Walking through an antibody design against a UPF0033 domain-containing protein

The target is a UPF0033 domain-containing protein from Mesotoga, with this sequence: MKPDQLLDMRGESCPIPDIQARKTLENISPGEVLLVIVDYPLSGERIPVSIHKEGHEIIKKIADKYGDIKIYIRRRQNA

The starting binder is an antibody Fv, with VH called HC and VL called LC, each numbered sequentially from its first residue: VH: DVKLVESGGGLVKLGGSLKLSCAASGFTISTFNMSWVRQTPEKRLELVAVIIGTVGNTYYPDTVKGRFTISRDNAQNTLYLQMSSLKSEDTALYYCARKGLDTGTALAYWGQGTTLTVSS VL: DVVMTQTPLSLPVSLGDQASISCRSSQSLVHSNGRSHLHWYLQKPGQSPKLLIYKVSYRASGVPDRFSGSGSGTDFTLKISRVEAEDLGVYFCSQGSSTSYTFGGGTKLEIK

Folding the sequences together gives this model.
Amino acid sequence: MKPDQLLDMRGESCPIPDIQARKTLENISPGEVLLVIVDYPLSGERIPVSIHKEGHEIIKKIADKYGDIKIYIRRRQNA
Amino acid sequence: DVKLVESGGGLVKLGGSLKLSCAASGFTISTFNMSWVRQTPEKRLELVAVIIGTVGNTYYPDTVKGRFTISRDNAQNTLYLQMSSLKSEDTALYYCARKGLDTGTALAYWGQGTTLTVSS
Amino acid sequence: DVVMTQTPLSLPVSLGDQASISCRSSQSLVHSNGRSHLHWYLQKPGQSPKLLIYKVSYRASGVPDRFSGSGSGTDFTLKISRVEAEDLGVYFCSQGSSTSYTFGGGTKLEIK
């Protein structure tokens, strides 16, 4: 899947990746797909929850064999 | 194919200013974290600036904070490093670099570099 | 800041020798997923650095299997099982996050 936007927060710990993901989503167009890349397991668990709570769609979450977690998020529509 | 080409280096007097450019191809620069890394005459490598993804947050080590500014022009797919208040220790070969998607935090792509010389 | 210390500074070899380069960090690099953000680069004369090994032991694309990385915590090693002429240059270890990187001082691999 090809994302429209990318946020790479590998090497960062909570809460920074979650804060930056939410901030990025508010600054992209409705319907755009953001790929968030993290490698801290707690970030991989928390980001989908907080993003869903704000009304965005979690398209998929993929963990690779190297410990990277890729989270594909569709920016919610306005209204 | 990912390609990075730096330019704009030269000879500058102490306290002077210079703006470096890095032309990117094979990817959209505005969506990736981009870095400037310099190599001193003693061959030491040091990070000097990072710009993060779409929002464009920037990070600098204390050695250059307040003097260097990383920025980009998304229409030209070009990364910049504006340097001011230049010191002799800023003399170096300056690279732009990008992480690989599958290589963790490692810098998988580097340009050829452009040289800054700061004269007294 | 995390200080990266490499030894030796210079490593003279004959072609076909095994070579071993050490990298030590001032702080433990243990990540919660069991992998450290410790990487190795090779810079050949007149060229930019090129990624060789990432996350301690994974070879970058196109890197021959005579290169291997190992280590944990604060102590890391790069080994070359049989040195070839194309392996000559300066090796750098590094650690980093999305916002910060530090590099070792380099090890020059050269012919005796």
């Amino acid at each position: 899947m090809k994302p429209d936007q990318l946020l790479d927060m590998r090497g960062e710990s909570c809460p920074i990746p979650d804060i930056q993901a939410r901030k990025t989503l508010e600054n992209i167009s409705p319907g755009e797909v953001l790929l968030v890349i993290v490698d801290y397991p707690l970030s991989g668990e928390r980001i989908p929850v907080s993003i869903h709570k704000e009304g965005h769609e979690i398209i998929k979450k993929i963990a690779d064999k190297y410990g990277d977690i890729k989270i594909y998020i569709r920016r919610r529509q306005n209204a | 194919d990912v390609k990075l080409v730096e330019s704009g280096g030269g000879l500058v007097k102490l306290g002077g200013s210079l703006k470096l450019s890095c032309a990117a191809s094979g990817f959209t620069i505005s969506t990736f974290n981009m870095s400037w890394v310099r190599q001193t005459p003693e061959k030491r490598l040091e990070l000097v600036a990072v710009i993060i993804g779409t929002v464009g947050n920037t990070y600098y080590p204390d050695t250059v904070k307040g003097r260097f500014t990383i920025s980009r022009d998304n229409a030209q797919n070009t990364l910049y490093l504006q340097m001011s208040s230049l010191k002799s220790e800023d003399t170096a070969l300056y690279y732009c670099a990008r992480k690989g998607l599958d290589t963790g935090t490692a810098l998988a792509y580097w340009g050829q570099g452009t040289t800054l010389t700061v004269s007294s | 800041d995390v200080v990266m210390t490499q030894t030796p500074l210079s490593l003279p070899v004959s072609l076909g020798d095994q070579a071993s380069i050490s990298c030590r960090s001032s702080q433990s690099l243990v990540h919660s997923n069991g992998r450290s953000h410790l990487h190795w680069y090779l810079q050949k004369p007149g060229q930019s650095p090129k990624l060789l090994i990432y996350k301690v032991s994974y070879r970058a694309s196109g890197v021959p299997d005579r290169f291997s990385g190992s280590g944990s915590g604060t102590d890391f090693t790069l080994k070359i099982s049989r040195v070839e002429a194309e392996d000559l240059g300066v090796y750098f270890c590094s650690q980093g996050s999305s916002t910060s990187y530090t590099f070792g001082g380099g090890t020059k691999l050269e012919i005796k």

Every structure and every ranking described here comes from computation, and no experiment stands behind any of them.

1. The first mutant carries one mutation in CDR-H3, HC aspartate 102 to asparagine. It ranks about level with the starting design, which remains the reference. In the starting design, HC Asp102 forms a salt bridge with target Lys70 but also lies near the like charge of target Asp64. HC Asn102 has neither interaction and rests against target Tyr66 instead. Removing the negative charge probably gives up an attraction and a repulsion together, which would fit the lack of change. Some light-chain contacts shift too, including the loss of the salt bridge between LC Lys55 and target Asp68.

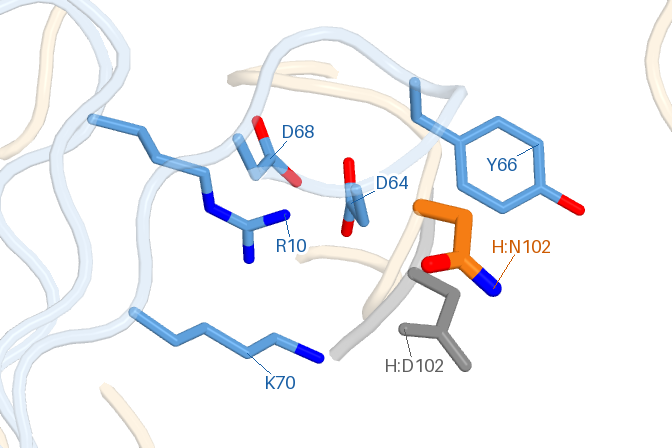
Close-up of HC aspartate 102 to asparagine, old side chain gray and new one orange, with target Arg10, Asp64, Tyr66, Asp68 and Lys70 in blue. In every panel, a dashed line is a polar contact in that particular model; the discussion ignores those that don't recur across predictions.

2. Two mutations are made together on the starting design: HC lysine 99 to leucine in CDR-H3, and LC arginine 35 to tyrosine in CDR-L1. By the model this mutant is more likely to bind, and it becomes the new reference, carrying both changes forward. HC Lys99 had a salt bridge with target Asp8 but sat close to the like charge of target Arg10; HC Leu99 makes only slight contact with either. LC Arg35 had no lasting contact, whereas LC Tyr35 hydrogen-bonds to the backbone of target Lys65 and lies against target Tyr66 and Gly67. An aromatic side chain plausibly suits the neighborhood of Tyr66. Nearby, LC Asn33 now reaches target Pro41 and the backbone of Gly67. Because the mutations arrive as a pair, the gain cannot be divided between them.

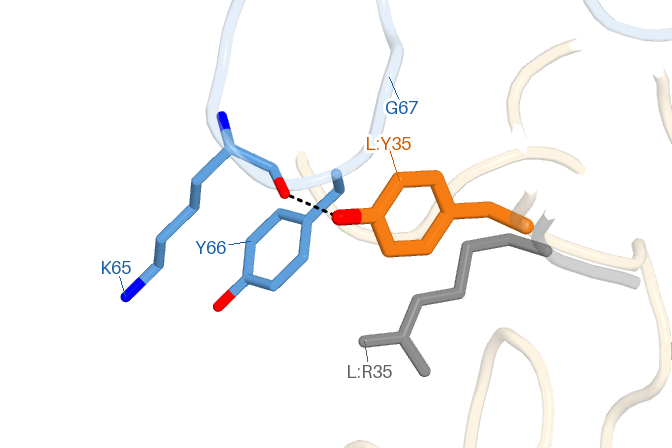
Close-up of LC arginine 35 to tyrosine, with target Lys65, Tyr66 and Gly67.

3. Next comes LC serine 32 to glycine, in CDR-L1. Computed binding goes down, so the reference is unchanged. The site itself offers little explanation: both LC Ser32 and LC Gly32 only graze target Tyr40 and Pro41. Elsewhere, LC Asn33 loses its hydrogen bond to the backbone of target Gly67, while LC His31 gains contacts with target Gly11 and the backbone of Asp39. With losses and gains mixed in this way, the contacts do not account for the drop.

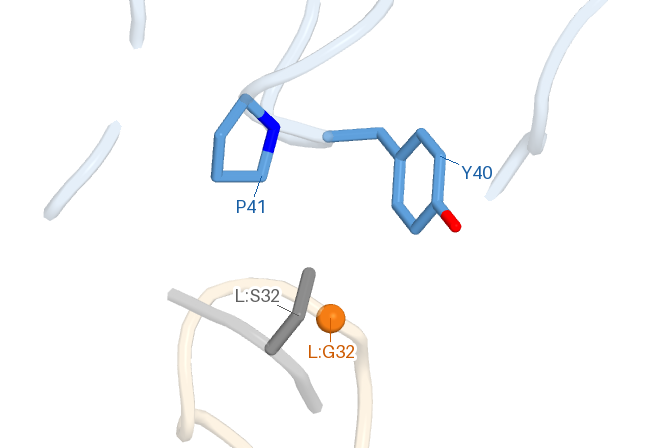
Close-up of LC serine 32 to glycine, with target Tyr40 and Pro41.

4. This mutant pairs LC tyrosine 35 to lysine in CDR-L1 with LC serine 97 to leucine in CDR-L3. Predicted affinity falls by a large margin, and neither mutation is kept. LC Lys35 still hydrogen-bonds to the backbone of target Lys65 and lies along Tyr66, but it loses touch with Gly67. At the other site, LC Ser97 sits against target Gly11 and hydrogen-bonds to Glu12; LC Leu97 has only a faint contact with Gly11. The heavy chain also loses ground, as HC Asn33 gives up its hydrogen bond to the backbone of target Asp8 and HC Thr54 lets go of Gln5. Leucine's nonpolar side chain cannot replace the hydrogen bond to Glu12, which may be part of the cost, but this pair alone does not show how much each mutation contributes.

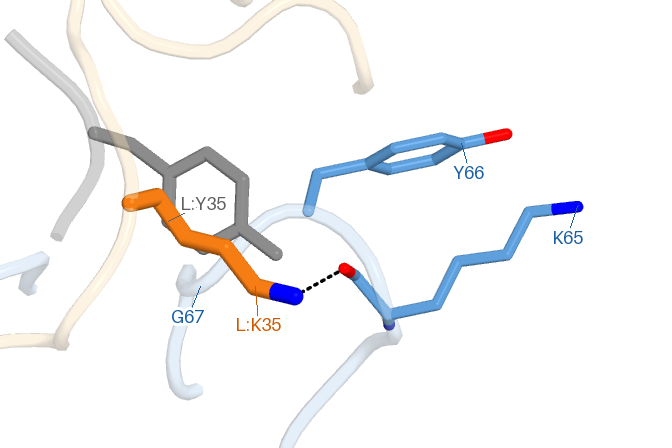
Close-up of LC tyrosine 35 to lysine, with target Lys65, Tyr66 and Gly67.

5. Two neighbors in CDR-L3 change at once: LC serine 98 to asparagine and LC threonine 99 to serine. The mutant ranks far worse, and the reference stands. In the reference, LC Ser98 lies against target Met9 and pairs backbone to backbone with Arg10, while LC Thr99 contacts Glu12 through both backbone and side chain. The model no longer places the mutant on the target with confidence, so its new contacts cannot be read. Asparagine is bulkier than serine, which may matter in this close-fitting stretch, though the two mutations are not separated.

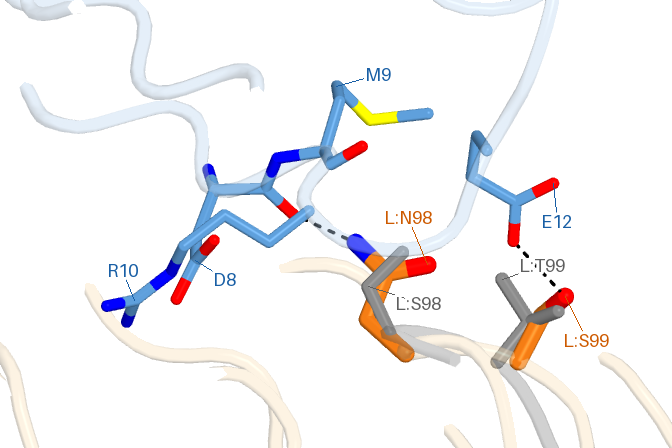
Close-up of LC serine 98 to asparagine and LC threonine 99 to serine, with target Asp8, Met9, Arg10 and Glu12.

6. A single mutation in CDR-H3 follows, HC glycine 104 to tryptophan. It is predicted to weaken binding greatly and is not carried forward. HC Gly104 has no side chain, and its contribution is a backbone hydrogen bond to target Arg10. With HC Trp104, the predicted complex is too uncertain to interpret. The likeliest reason is size: a large aromatic group may not fit where the loop's backbone runs close to the target.

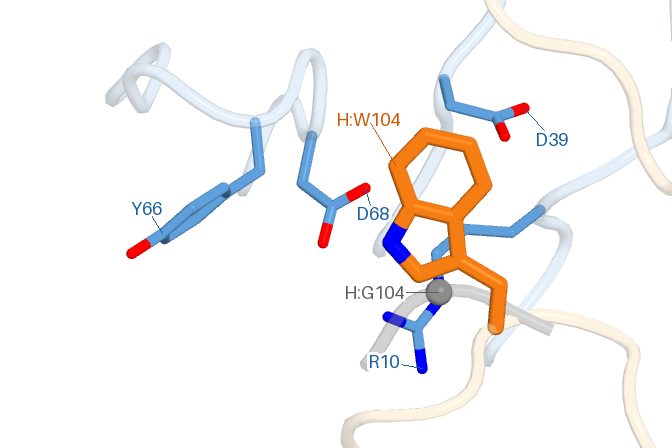
Close-up of HC glycine 104 to tryptophan, with target Arg10, Asp39, Tyr66 and Asp68.

7. Here HC threonine 54 to aspartate, in CDR-H2, is combined with HC threonine 105 to asparagine, in CDR-H3. By the model the mutant is much less likely to bind, and the reference remains. HC Thr54 hydrogen-bonds to target Gln5 and to the backbone of Leu6, and also touches Thr24; HC Thr105 rests against target Arg10. No trustworthy placement of the mutant emerges, so the fate of these contacts is unknown. Aspartate brings a negative charge to a spot surrounded by uncharged residues, a plausible penalty, but either mutation could be responsible.

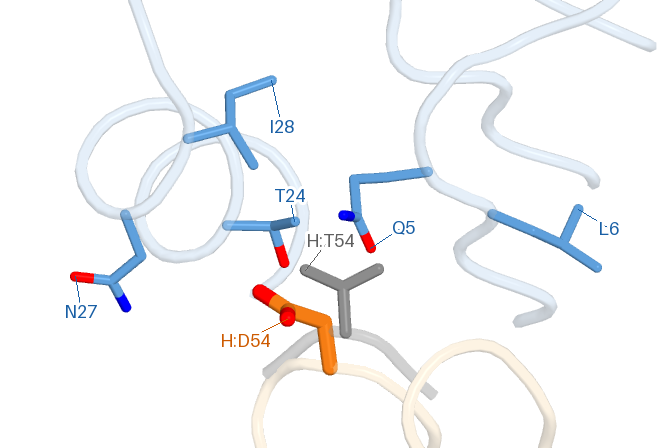
Close-up of HC threonine 54 to aspartate, with target Gln5, Leu6, Thr24, Asn27 and Ile28.

8. LC serine 97 to leucine returns, this time by itself. The mutant ranks worse than the reference, which is retained. LC Leu97 keeps no lasting contact with the target, so both the packing against Gly11 and the hydrogen bond to Glu12 disappear. HC Thr54 also loses its contacts with target Gln5 and Leu6, although other residues pick up new ones. The loss of polarity at position 97 probably contributes. Since the earlier pairing with LC Lys35 fell further than this, lysine at position 35 may carry a cost of its own.

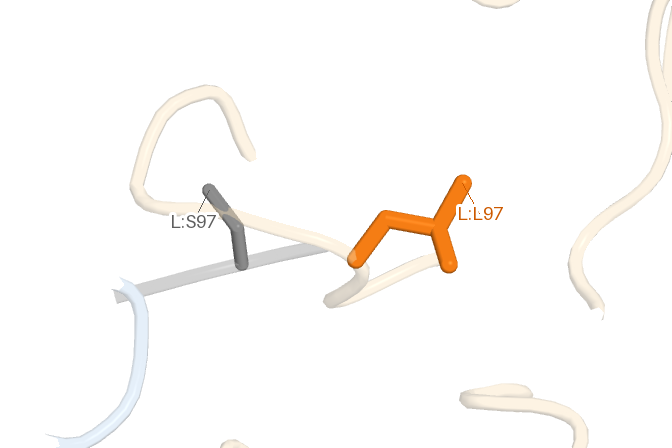
Close-up of LC serine 97 to leucine, with the old binder laid onto the new pose and no target residue near enough to be drawn.

9. The mutation is LC tyrosine 58 to proline, in CDR-L2. Computed binding goes up, and this mutant becomes the reference, adding LC Pro58 to HC Leu99 and LC Tyr35. LC Tyr58 lies against target Tyr66, and LC Pro58 does the same with a smaller side chain. No other contact is seen to change. The contacts therefore show that proline is tolerated here, but not why it ranks better.

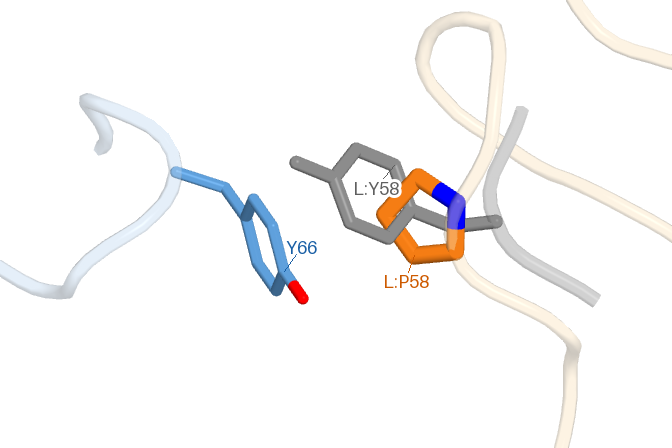
Close-up of LC tyrosine 58 to proline, with target Tyr66.

10. Position 97 of CDR-L3 changes again, now LC serine 97 to tyrosine. Predicted affinity drops sharply, leaving the reference in place. LC Tyr97 still rests against target Gly11 but lacks the hydrogen bond to Glu12. On the heavy chain, HC Thr54 loses contacts with target Gln5 and Thr24, and HC Asn57 loses its hydrogen bond to Gln20. Tyrosine is polar enough to hydrogen-bond, so its bulk is the more likely problem.

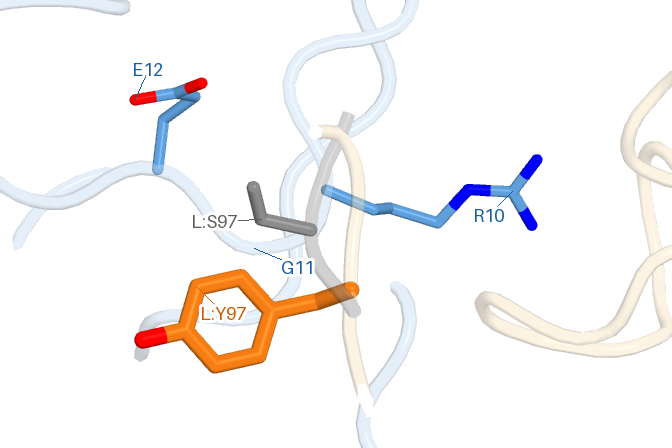
Close-up of LC serine 97 to tyrosine, with target Arg10, Gly11 and Glu12.

11. The next mutant has HC glycine 104 to glutamate, in CDR-H3. It ranks far worse than the reference and is set aside. The backbone hydrogen bond from HC Gly104 to target Arg10 is again what is at stake, and again the model offers no reliable pose to compare. Glutamate's negative charge might have been expected to suit Arg10, yet it does not rescue the design. Like tryptophan, it is much larger than glycine, so lack of room is a reasonable inference for both.

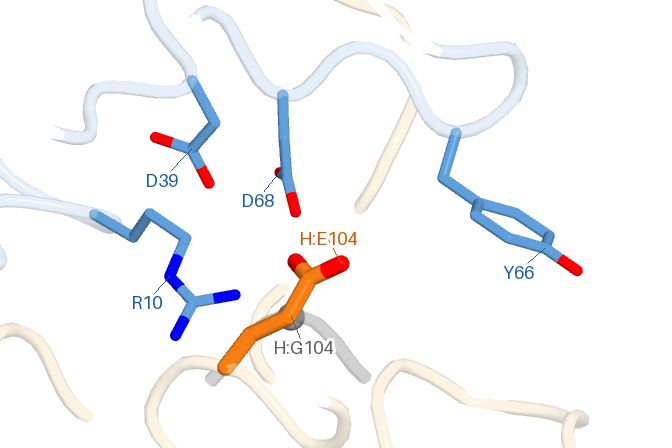
Close-up of HC glycine 104 to glutamate, with target Arg10, Asp39, Tyr66 and Asp68.

12. HC leucine 99 to arginine, in CDR-H3, is joined by LC serine 32 to glycine, in CDR-L1. The mutant comes out about even with the reference, which is kept. HC Arg99 gains a salt bridge with target Asp8 and a hydrogen bond to the backbone of Arg10, but it also brings its positive charge close to that of Arg10. LC Gly32 touches the target as slightly as LC Ser32 did. Meanwhile, LC Ser97 loses its contacts with target Gly11 and Glu12, and HC Asn57 loses Gln20. Attraction to Asp8 and repulsion from Arg10 may partly offset each other, though the paired mutations prevent a firm reading.

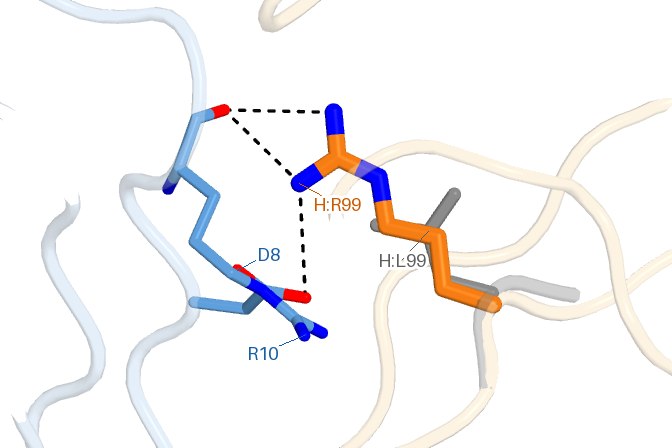
Close-up of HC leucine 99 to arginine, with target Asp8 and Arg10.

13. Two CDR-H3 mutations are combined: HC glycine 100 to alanine and HC aspartate 102 to asparagine. Binding is predicted to weaken strongly, and neither is adopted. HC Gly100 loses its backbone hydrogen bond to target Arg10, since HC Ala100 only grazes that residue. HC Asn102 makes no lasting contact, so the salt bridge to Lys70 is gone as well. HC Asn102 alone was neutral in the starting design, which points suspicion toward alanine's added bulk, but HC Ala100 is never tried by itself.

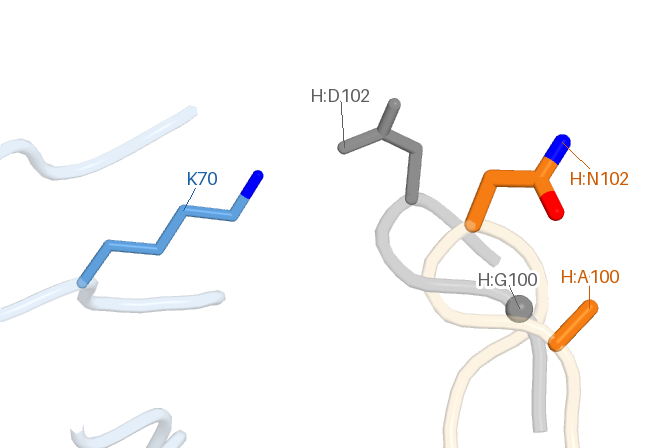
Close-up of HC aspartate 102 to asparagine and HC glycine 100 to alanine, with target Lys70.

14. This mutant joins HC threonine 54 to histidine, in CDR-H2, with LC serine 98 to lysine, in CDR-L3. It ranks far below the reference, which does not change. The contacts at risk are those of HC Thr54 with target Gln5, Leu6 and Thr24, and those of LC Ser98 with Met9, Arg10 and Glu12. The predicted pose is too unsure to say which survive. Both replacements are larger, and lysine adds positive charge near Arg10; either feature could hurt, and the pair cannot tell them apart.

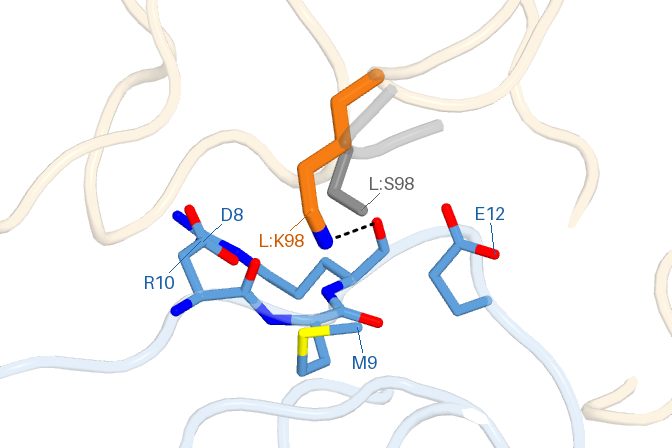
Close-up of LC serine 98 to lysine, with target Asp8, Met9, Arg10 and Glu12.

15. HC aspartate 102 to asparagine, in CDR-H3, is now paired with LC histidine 37 to asparagine, in CDR-L1. The mutant ranks better, and both mutations enter the reference. HC Asn102 replaces the salt bridge to target Lys70 with a hydrogen bond. LC Asn37 keeps the hydrogen bond that LC His37 made to target Asp39, while giving up contact with Gly11. Asparagine's polar side chain seems able to serve at both places, but the improvement belongs to the pair and cannot be assigned to either half.

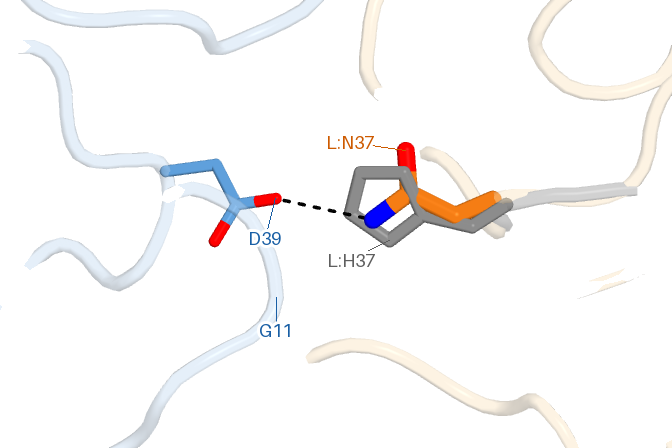
Close-up of LC histidine 37 to asparagine, with target Gly11 and Asp39.

The last reference is also the best design overall, and it ranks far better than the starting one. It carries HC Leu99, HC Asn102, LC Tyr35, LC Asn37 and LC Pro58: VH: DVKLVESGGGLVKLGGSLKLSCAASGFTISTFNMSWVRQTPEKRLELVAVIIGTVGNTYYPDTVKGRFTISRDNAQNTLYLQMSSLKSEDTALYYCARLGLNTGTALAYWGQGTTLTVSS VL: DVVMTQTPLSLPVSLGDQASISCRSSQSLVHSNGYSNLHWYLQKPGQSPKLLIYKVSPRASGVPDRFSGSGSGTDFTLKISRVEAEDLGVYFCSQGSSTSYTFGGGTKLEIK

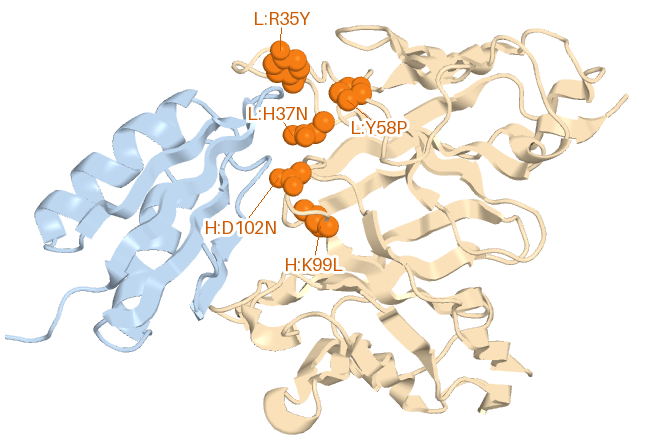
The whole final complex, target pale blue and binder pale orange, with the side chains that differ from the start as orange spheres.

Taken together, the predictions favor a binder that keeps a slim, closely fitting surface around target Arg10, Gly11 and Glu12. HC Gly104 is the clearest case: it meets Arg10 through its backbone, and both large replacements are strongly disfavored. HC Gly100 probably also needs to stay small, though its only test came with a second mutation. LC Ser97 should remain small and polar, since leucine and tyrosine each rank worse alone. The same advice is reasonable but less certain for LC Ser98, LC Thr99 and HC Thr54, which were changed only in pairs.

Around target Tyr66, the predictions favor aromatic LC Tyr35 and compact LC Pro58, while LC Lys55 adds a salt bridge to Asp68. Near target Asp39 and Lys70, the neutral, polar side chains of LC Asn37 and HC Asn102 can supply hydrogen bonds. HC position 99 remains open: leucine arrived in a favorable pair, and arginine came out about even in another. LC Ser32 is better left alone, although its contacts do not say why. Above all, the predictions advise against adding bulk where the binder's backbone meets Arg10, and against giving up the polar contact with Glu12.